How does a protein hold on to a surface made mostly of greasy side chains and glycines? That is the problem posed by this site on an Actinomycetes protein of the polyketide cyclase / dehydrase and lipid transport family. Its helices and loops present tryptophans, methionines and aliphatic residues, with no charged side chain to pair with.

Target sequence: MLADRWGVTDDEVALRYPCDDFVPAPSLEAWRGVTVHAPAAVVWGWVAQIQVAPYSYDWIDNGGRRSPRRLLDLPPPEPGRHFTRTAGIPQGRLLAVEPQVHYTGRIMGAVVSYMLVPSATHTKLLMKVIMGGPGWLALAVSVGDLVMARRQLLNLKRLAENTPSR

Starting minibinder, 90 residues: MESKEEKQKEYDELYALYIRLLSLVYRFIEENDSSLTPKINKLADKLEKKLKSISSKSFIVSIMMKFLKEMRKYLKEEKKKKKKKKKKKE

This is the structural model for those sequences.
Amino acid sequence: MLADRWGVTDDEVALRYPCDDFVPAPSLEAWRGVTVHAPAAVVWGWVAQIQVAPYSYDWIDNGGRRSPRRLLDLPPPEPGRHFTRTAGIPQGRLLAVEPQVHYTGRIMGAVVSYMLVPSATHTKLLMKVIMGGPGWLALAVSVGDLVMARRQLLNLKRLAENTPSR
Amino acid sequence: MESKEEKQKEYDELYALYIRLLSLVYRFIEENDSSLTPKINKLADKLEKKLKSISSKSFIVSIMMKFLKEMRKYLKEEKKKKKKKKKKKE
């Protein structure tokens, strides 16, 4: 599928993602990634804030509200809580979470994993989207996801890289 | 020639229409709600006009055009299925 990969290597596509457990015969699989020059703990702080805002194009999916640009004192994300909020409205549901490792949930029929792969000098923030449904829709959704996920990951990268670590 | 900022605004508007249209189509499929058809068609026409006004055919533009074609085919087929069900119930 032509729009299924952005910012990922072949090895990163071959990884197991927690979302893989939830859709046995997908019509859509898409992989995104950014290199973040910050420790996994800092990157996680921003990924966990997906609970309260989408962090993509706020004027498209957040009703013009600004996704918070400072770290908040939020409860830890956990299964059963909402995946995100768009324009203040809760969306989706978290399925599995492991702090500093992955943030996995269901939204609008898709299952999405954010996965952190730390190294000595950076953290790779990976995202996989997996979904069933008609094949003609899978490519269209993949292009739409590419637009929104690319912006989201770049925003989270910028925020994390500008966050002082303790 | 359009400035870099004008080109970026054009693509931002294109993406916004596309995302809104995808959301409506997904709801149509999930909810089987034919009342969404007029809004879907209105957005599809608007998106198509913007796509035709773009001077270069990028990969993303071609995928959006293909999506519009397949989506309209799907809606036509769903309308036929609804007519057949209505006739059988009568």
């Amino acid at each position: 599928m032509l729009a299924d990969r952005w910012g990922v290597t072949d090895d990163e596509v071959a990884l197991r993602y927690p979302c893989d457990d939830f859709v046995p015969a997908p019509s859509l699989e898409a992989w995104r990634g950014v290199t973040v020059h910050a420790p996994a703990a800092v990157v996680w702080g921003w990924v966990a804030q997906i609970q309260v805002a989408p962090y993509s194009y706020d004027w498209i999916d957040n009703g013009g509200r600004r996704s918070p640009r400072r770290l908040l004192d939020l409860p830890p994300p956990e299964p059963g809580r909402h995946f995100t909020r768009t324009a203040g409205i809760p969306q989706g549901r978290l399925l599995a979470v492991e702090p500093q490792v992955h943030y996995t949930g269901r939204i609008m029929g898709a299952v999405v994993s954010y996965m952190l792969v730390p190294s000595a000098t950076h953290t790779k923030l990976l995202m996989k989207v997996i979904m069933g449904g008609p094949g003609w829709l899978a490519l269209a959704v993949s292009v739409g996801d590419l637009v929104m996920a690319r912006r989201q990951l770049l925003n989270l990268k910028r925020l994390a890289e500008n966050t002082p670590s303790r | 020639m359009e400035s870099k900022e004008e080109k970026q605004k054009e693509y931002d508007e294109l993406y916004a229409l596309y995302i809104r249209l995808l959301s409506l189509v997904y709801r149509f499929i999930e909810e089987n709600d034919s009342s969404l058809t007029p809004k879907i068609n209105k957005l599809a026409d608007k998106l198509e006009k913007k796509l035709k006004s773009i001077s270069s055919k990028s990969f993303i533009v071609s995928i959006m055009m293909k999506f519009l074609k397949e989506m309209r085919k799907y809606l036509k087929e769903e309308k036929k299925k609804k007519k057949k069900k209505k006739k059988k119930k009568e």

The binder's first and third helices lie against the site. All structures and outcomes here are computed rather than measured, so real binding may differ. Each variant is made from the best design so far, called the parent, and compared with it.

## Position 18

Problem: Is Y to R at position 18 tolerated without loss of predicted affinity?

Solution: No, much of the predicted affinity is lost, and the parent stays. In the first helix, Y18 lies against target A140, V143 and G144 and hydrogen-bonds to the backbone of A140. The variant cannot be placed reliably, so its contacts are unknown. Plausibly, a charge is a poor substitute for an aromatic ring on this nonpolar patch.

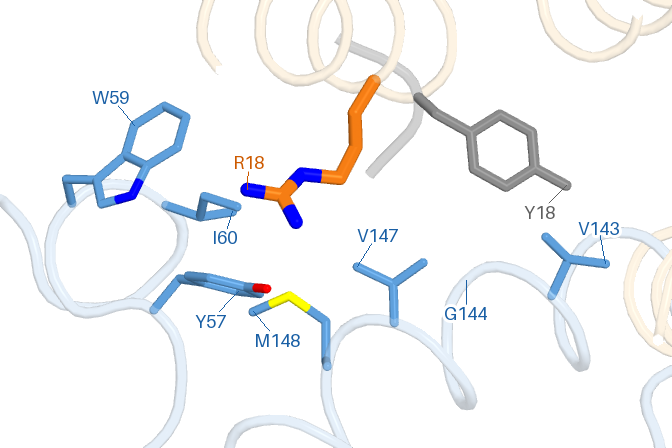
Y to R at position 18, overlaid on the parent's pose, with the old side chain gray, the new one orange, and target residues including V143 and G144 blue. Throughout, dashed lines are the polar contacts of just the one model drawn; the discussion ignores those that don't recur across predictions.

## Position 35

Problem: Does S to K at position 35 reduce modelled binding?

Solution: No, modelled binding holds. Neither residue at this second-helix position makes lasting contact with the target. Without a gain, the replacement is not kept.

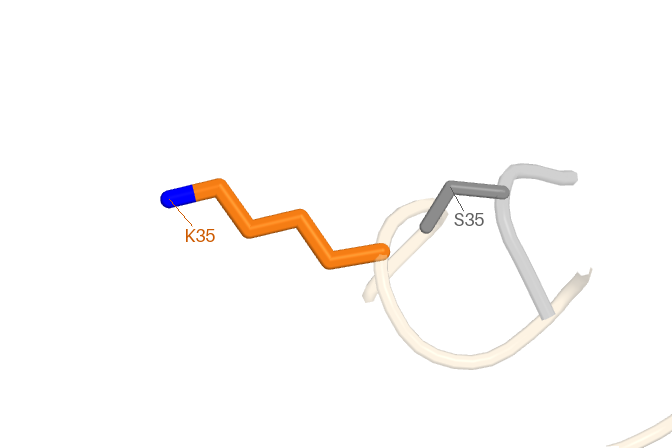
S to K at position 35, with no target residue near enough to draw.

## Position 12

Problem: Is this binder improved by D to A at position 12?

Solution: It appears not; the prediction hardly changes, and D12 stays. Both residues rest against target W59, suggesting that this contact does not need the carboxylate.

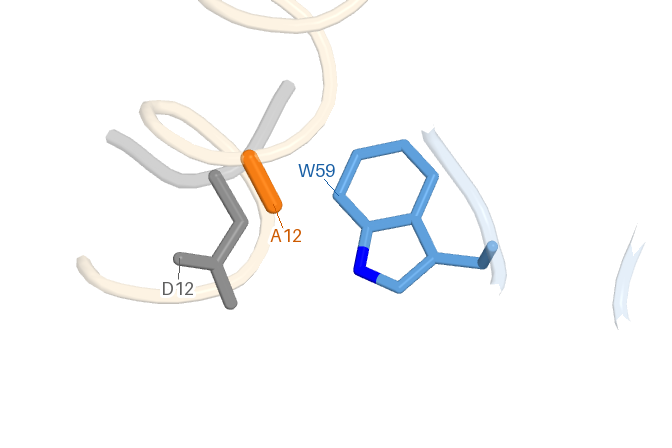
D to A at position 12, beside target W59.

## Position 20

Problem: Is R to M at position 20 tolerated without loss of computed affinity?

Solution: Yes, with computed affinity about unchanged. R20 only grazes target W59, and methionine finds no stable partner, so little is at stake. The parent keeps R20.

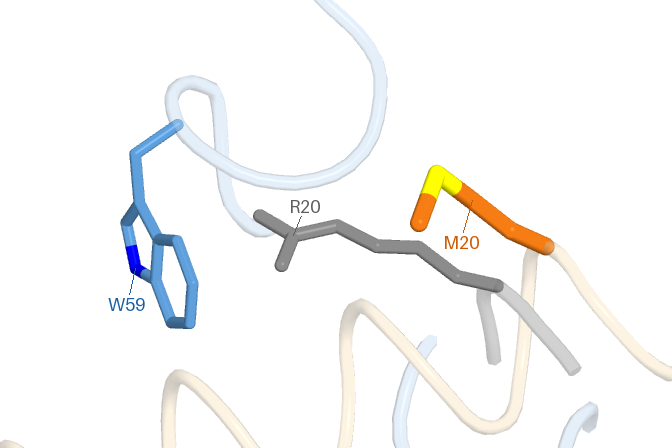
R to M at position 20, near target W59.

## Position 15

Problem: Does Y to L at position 15 reduce predicted binding?

Solution: No, predicted binding increases, and this variant becomes the parent. Both side chains touch target V147, so contacts alone do not explain the gain. A smaller, purely aliphatic residue may fit beside the valine more comfortably than a rigid phenol.

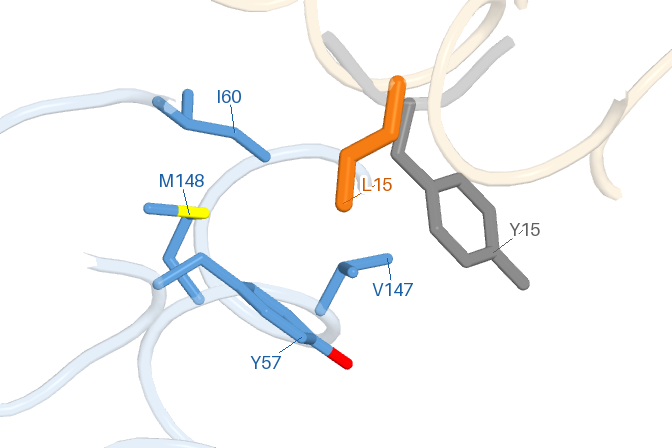
Y to L at position 15, among target Y57, I60, V147 and M148.

## Position 61

Problem: Is this binder improved by V to I at position 61?

Solution: It appears not; the prediction is much the same, and V61 remains. Although the third helix meets the target, neither residue here engages it consistently.

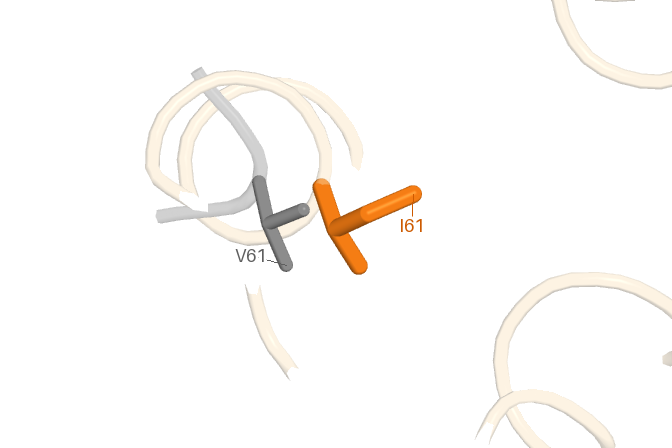
V to I at position 61, with no target residue in range.

## Positions 12, 22 and 55

Problem: Are D to E at position 12, L to I at position 22 and S to P at position 55 tolerated together?

Solution: Yes, expected affinity is about unchanged, and none is carried forward. E12 still meets target W59, I22 touches target V141 as well as A140, and loop position 55 has no regular contact. Binder I60 meanwhile loses target V143. These effects may cancel, or each may be small.

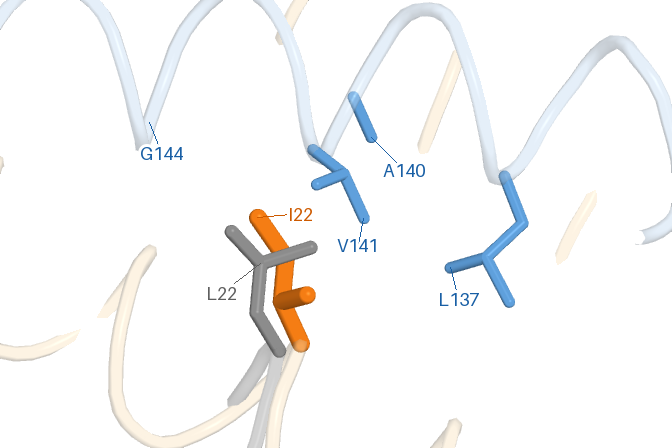
L to I at position 22, with target L137, A140, V141 and G144.

## Position 12 alone

Problem: Does D to E at position 12, by itself, reduce modelled binding?

Solution: No, modelled binding holds, and the parent stands. The longer acid leans on target W59 as aspartate does, so the extra methylene seems to add little.

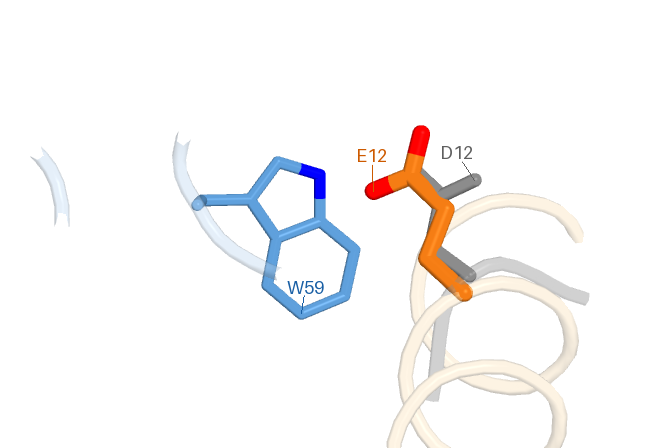
D to E at position 12, next to target W59.

## Positions 19, 22 and 70

Problem: Is this binder improved by I to L at position 19, L to N at position 22 and E to D at position 70?

Solution: It appears so; predicted binding improves, and all three enter the parent. L19 keeps target G144 and M148 but leaves target I60. Position 22 shifts from target A140 to V141, while D70, in the third helix, stays against target W136.

Elsewhere, binder V25 and Y26 reach target L137, and binder D12 reaches target I60. Binder A16, Y18 and I60 lose target W59, G144 and V143, respectively. The helices may settle differently on the site, but no single replacement can take the credit.

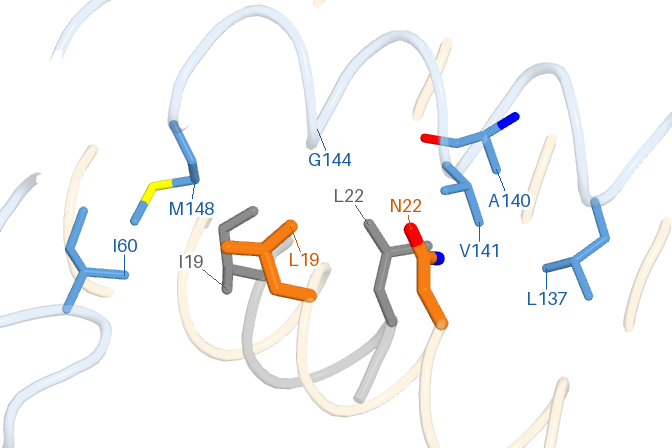
I to L at position 19 and L to N at position 22, with target residues including A140, V141, G144 and M148.

## Position 25

Problem: Is V to T at position 25 tolerated without loss of predicted affinity?

Solution: Yes, predicted affinity stays level, and V25 is retained. Threonine touches target W136 and L137 just as valine does, probably because the two share a branched shape.

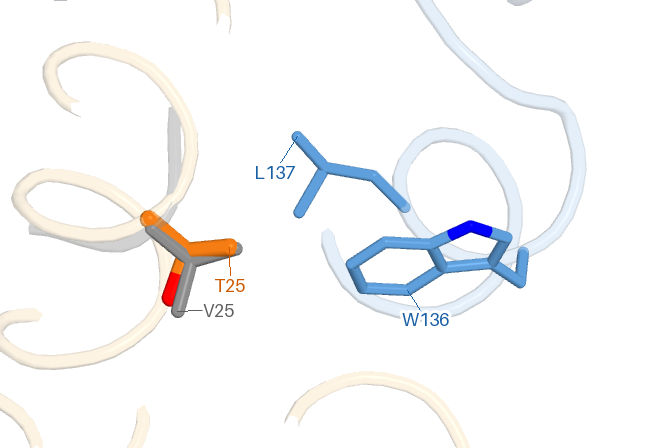
V to T at position 25, beside target W136 and L137.

## Positions 12, 25 and 63

Problem: Do D to N at position 12, V to I at position 25 and I to K at position 63 reduce computed binding?

Solution: No, computed binding holds, and the parent is unchanged. N12 keeps target W59 and I60 but lacks aspartate's hydrogen bond to W59. I25 keeps target L137 and loses W136. K63 still lies against target V143, perhaps using its hydrocarbon stem in place of isoleucine.

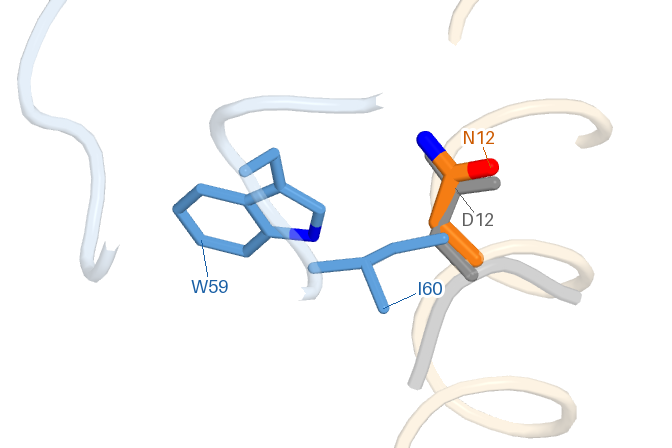
D to N at position 12, with target W59 and I60.

## Position 15 again

Problem: Is this binder improved by L to M at position 15?

Solution: It appears so; modelled binding strengthens, and M15 joins the parent. Like leucine in this parent, methionine touches target I60 and V147. Binder A16 gains target I60, while binder Y26 loses a hydrogen bond to the backbone of target G109. A flexible, unbranched chain may follow this nonpolar surface more closely.

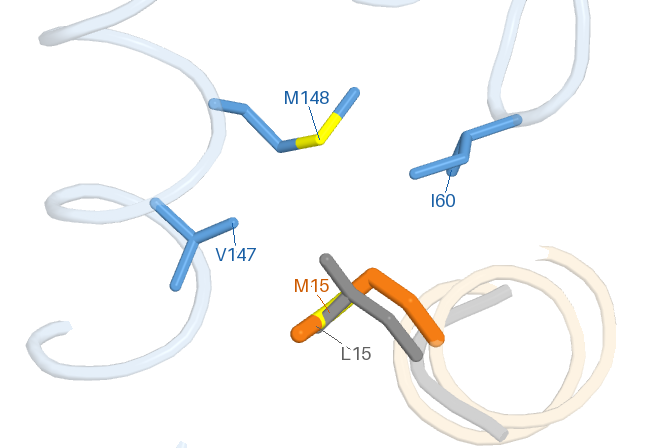
L to M at position 15, among target I60, V147 and M148.

## Position 11

Problem: Is Y to F at position 11 tolerated without loss of expected affinity?

Solution: Yes, with expected affinity about the same, so Y11 stays. Phenylalanine reaches target I60 and V147, where tyrosine has no lasting contact, but binder A16 loses target I60. One contact may simply displace another.

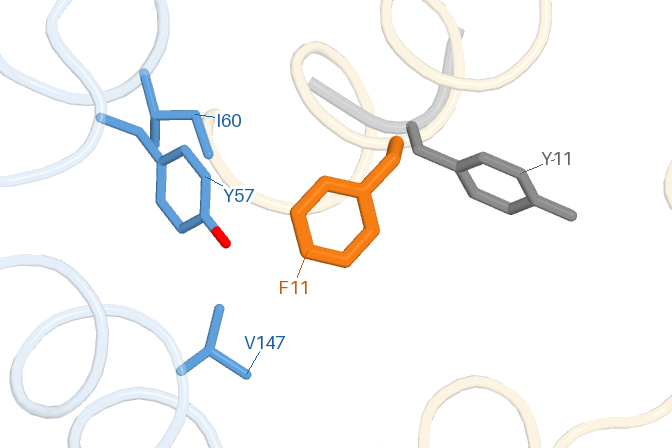
Y to F at position 11, near target Y57, I60 and V147.

## Positions 15, 22 and 70

Problem: Do M to F at position 15, N to S at position 22 and D to R at position 70 reduce predicted binding?

Solution: Yes, predicted binding falls sharply, and the variant is dropped. F15 keeps target V147 but loses target I60. S22 gives up target V141 and only brushes L137. R70 still meets target W136, though with reversed charge, and binder K66 loses target L139. Any of the three could be responsible.

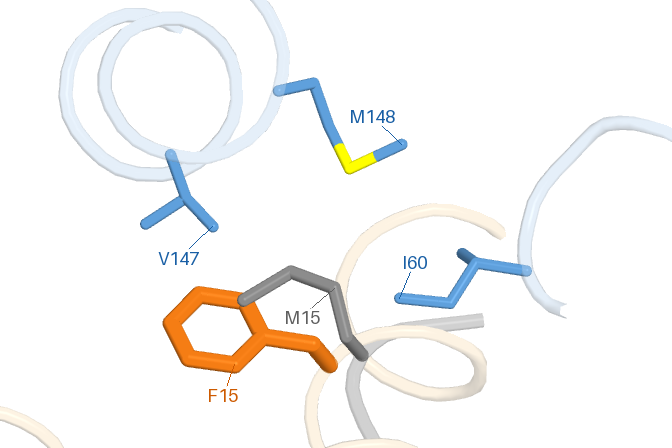
M to F at position 15, with target I60, V147 and M148.

## Position 23

Problem: Is this binder improved by S to G at position 23?

Solution: It appears not; the prediction scarcely moves, and S23 stays. Serine only skims target M108, so glycine, which makes no regular contact, gives up little.

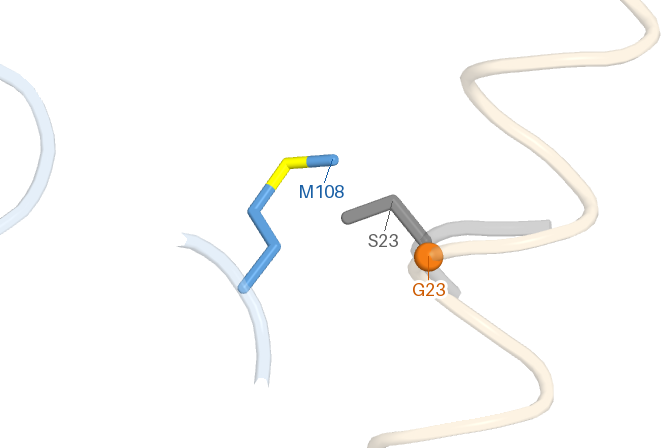
S to G at position 23, near target M108.

## Position 70

Problem: Is D to I at position 70 tolerated without loss of computed affinity?

Solution: No, computed affinity drops steeply, and D70 remains. Both residues touch target W136, but binder K66 again loses target L139. One inference is that an acid at position 70 helps orient K66, a helical turn away, as neither isoleucine nor arginine could. The starting glutamate shares that charge, though with a different reach.

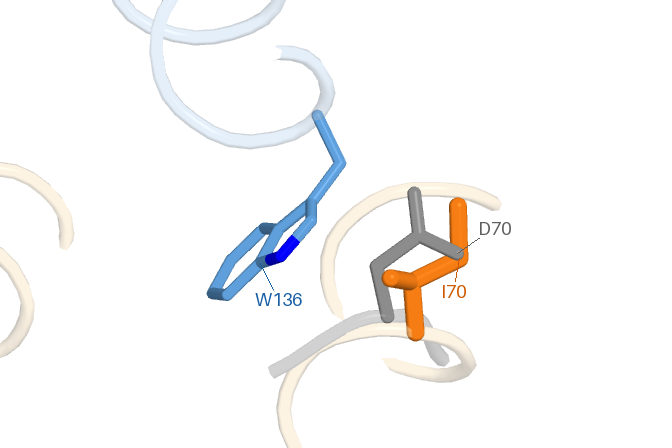
D to I at position 70, against target W136.

## Position 12 in a different parent

Problem: Does D to E at position 12 now reduce modelled binding?

Solution: No, modelled binding holds, and the parent keeps D12. Glutamate touches target W59 and I60, whereas aspartate touches only the latter, but the added contact brings no evident benefit.

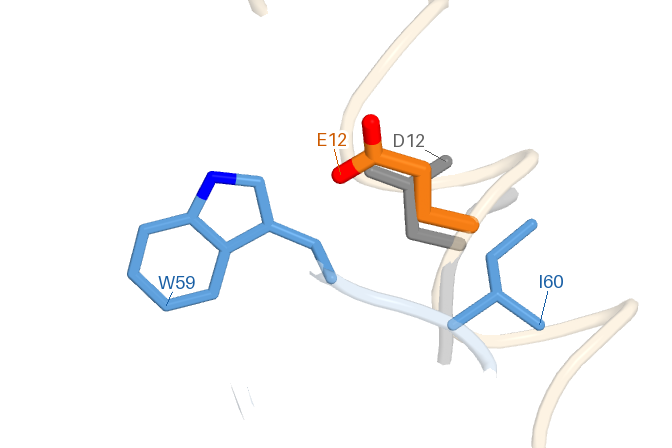
D to E at position 12, beside target W59 and I60.

## What this target wants

The best design is the variant that introduces M15, and its replacements from the start are M15, L19, N22 and D70. It is predicted to bind far better than the starting design, with a confidently modelled interface.

Final sequence: MESKEEKQKEYDELMALYLRLNSLVYRFIEENDSSLTPKINKLADKLEKKLKSISSKSFIVSIMMKFLKDMRKYLKEEKKKKKKKKKKKE

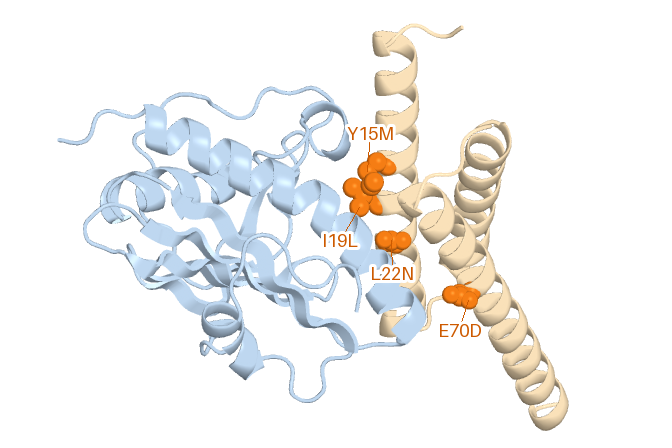
The whole final complex, with the target pale blue, the binder pale orange, and side chains that differ from the start as orange spheres.

The predictions favor a largely nonpolar face on two helices. On the first, binder Y18 packs against target A140 and hydrogen-bonds to its backbone, while aliphatic L19 covers target G144 and M148. Position 15, facing target I60 and V147, does best with methionine, then leucine, then tyrosine. Binder V25, Y26 and I29 extend the face toward target M108, M131, W136 and L137. On the third helix, binder F67, D70, M71 and Y74 surround target W136, and binder F59, I63 and K66 meet target L2, V143 and L139, respectively. Several of these positions are never varied, so their preferences remain open.

Greasier is not always better: the predictions favor aspartate over isoleucine at position 70 and accommodate asparagine at 22. They argue against arginine at 18 and against the combination of F15, S22 and R70. Position 12 accepts alanine, either acid or an amide, and replacements away from the interface offer no predicted gain.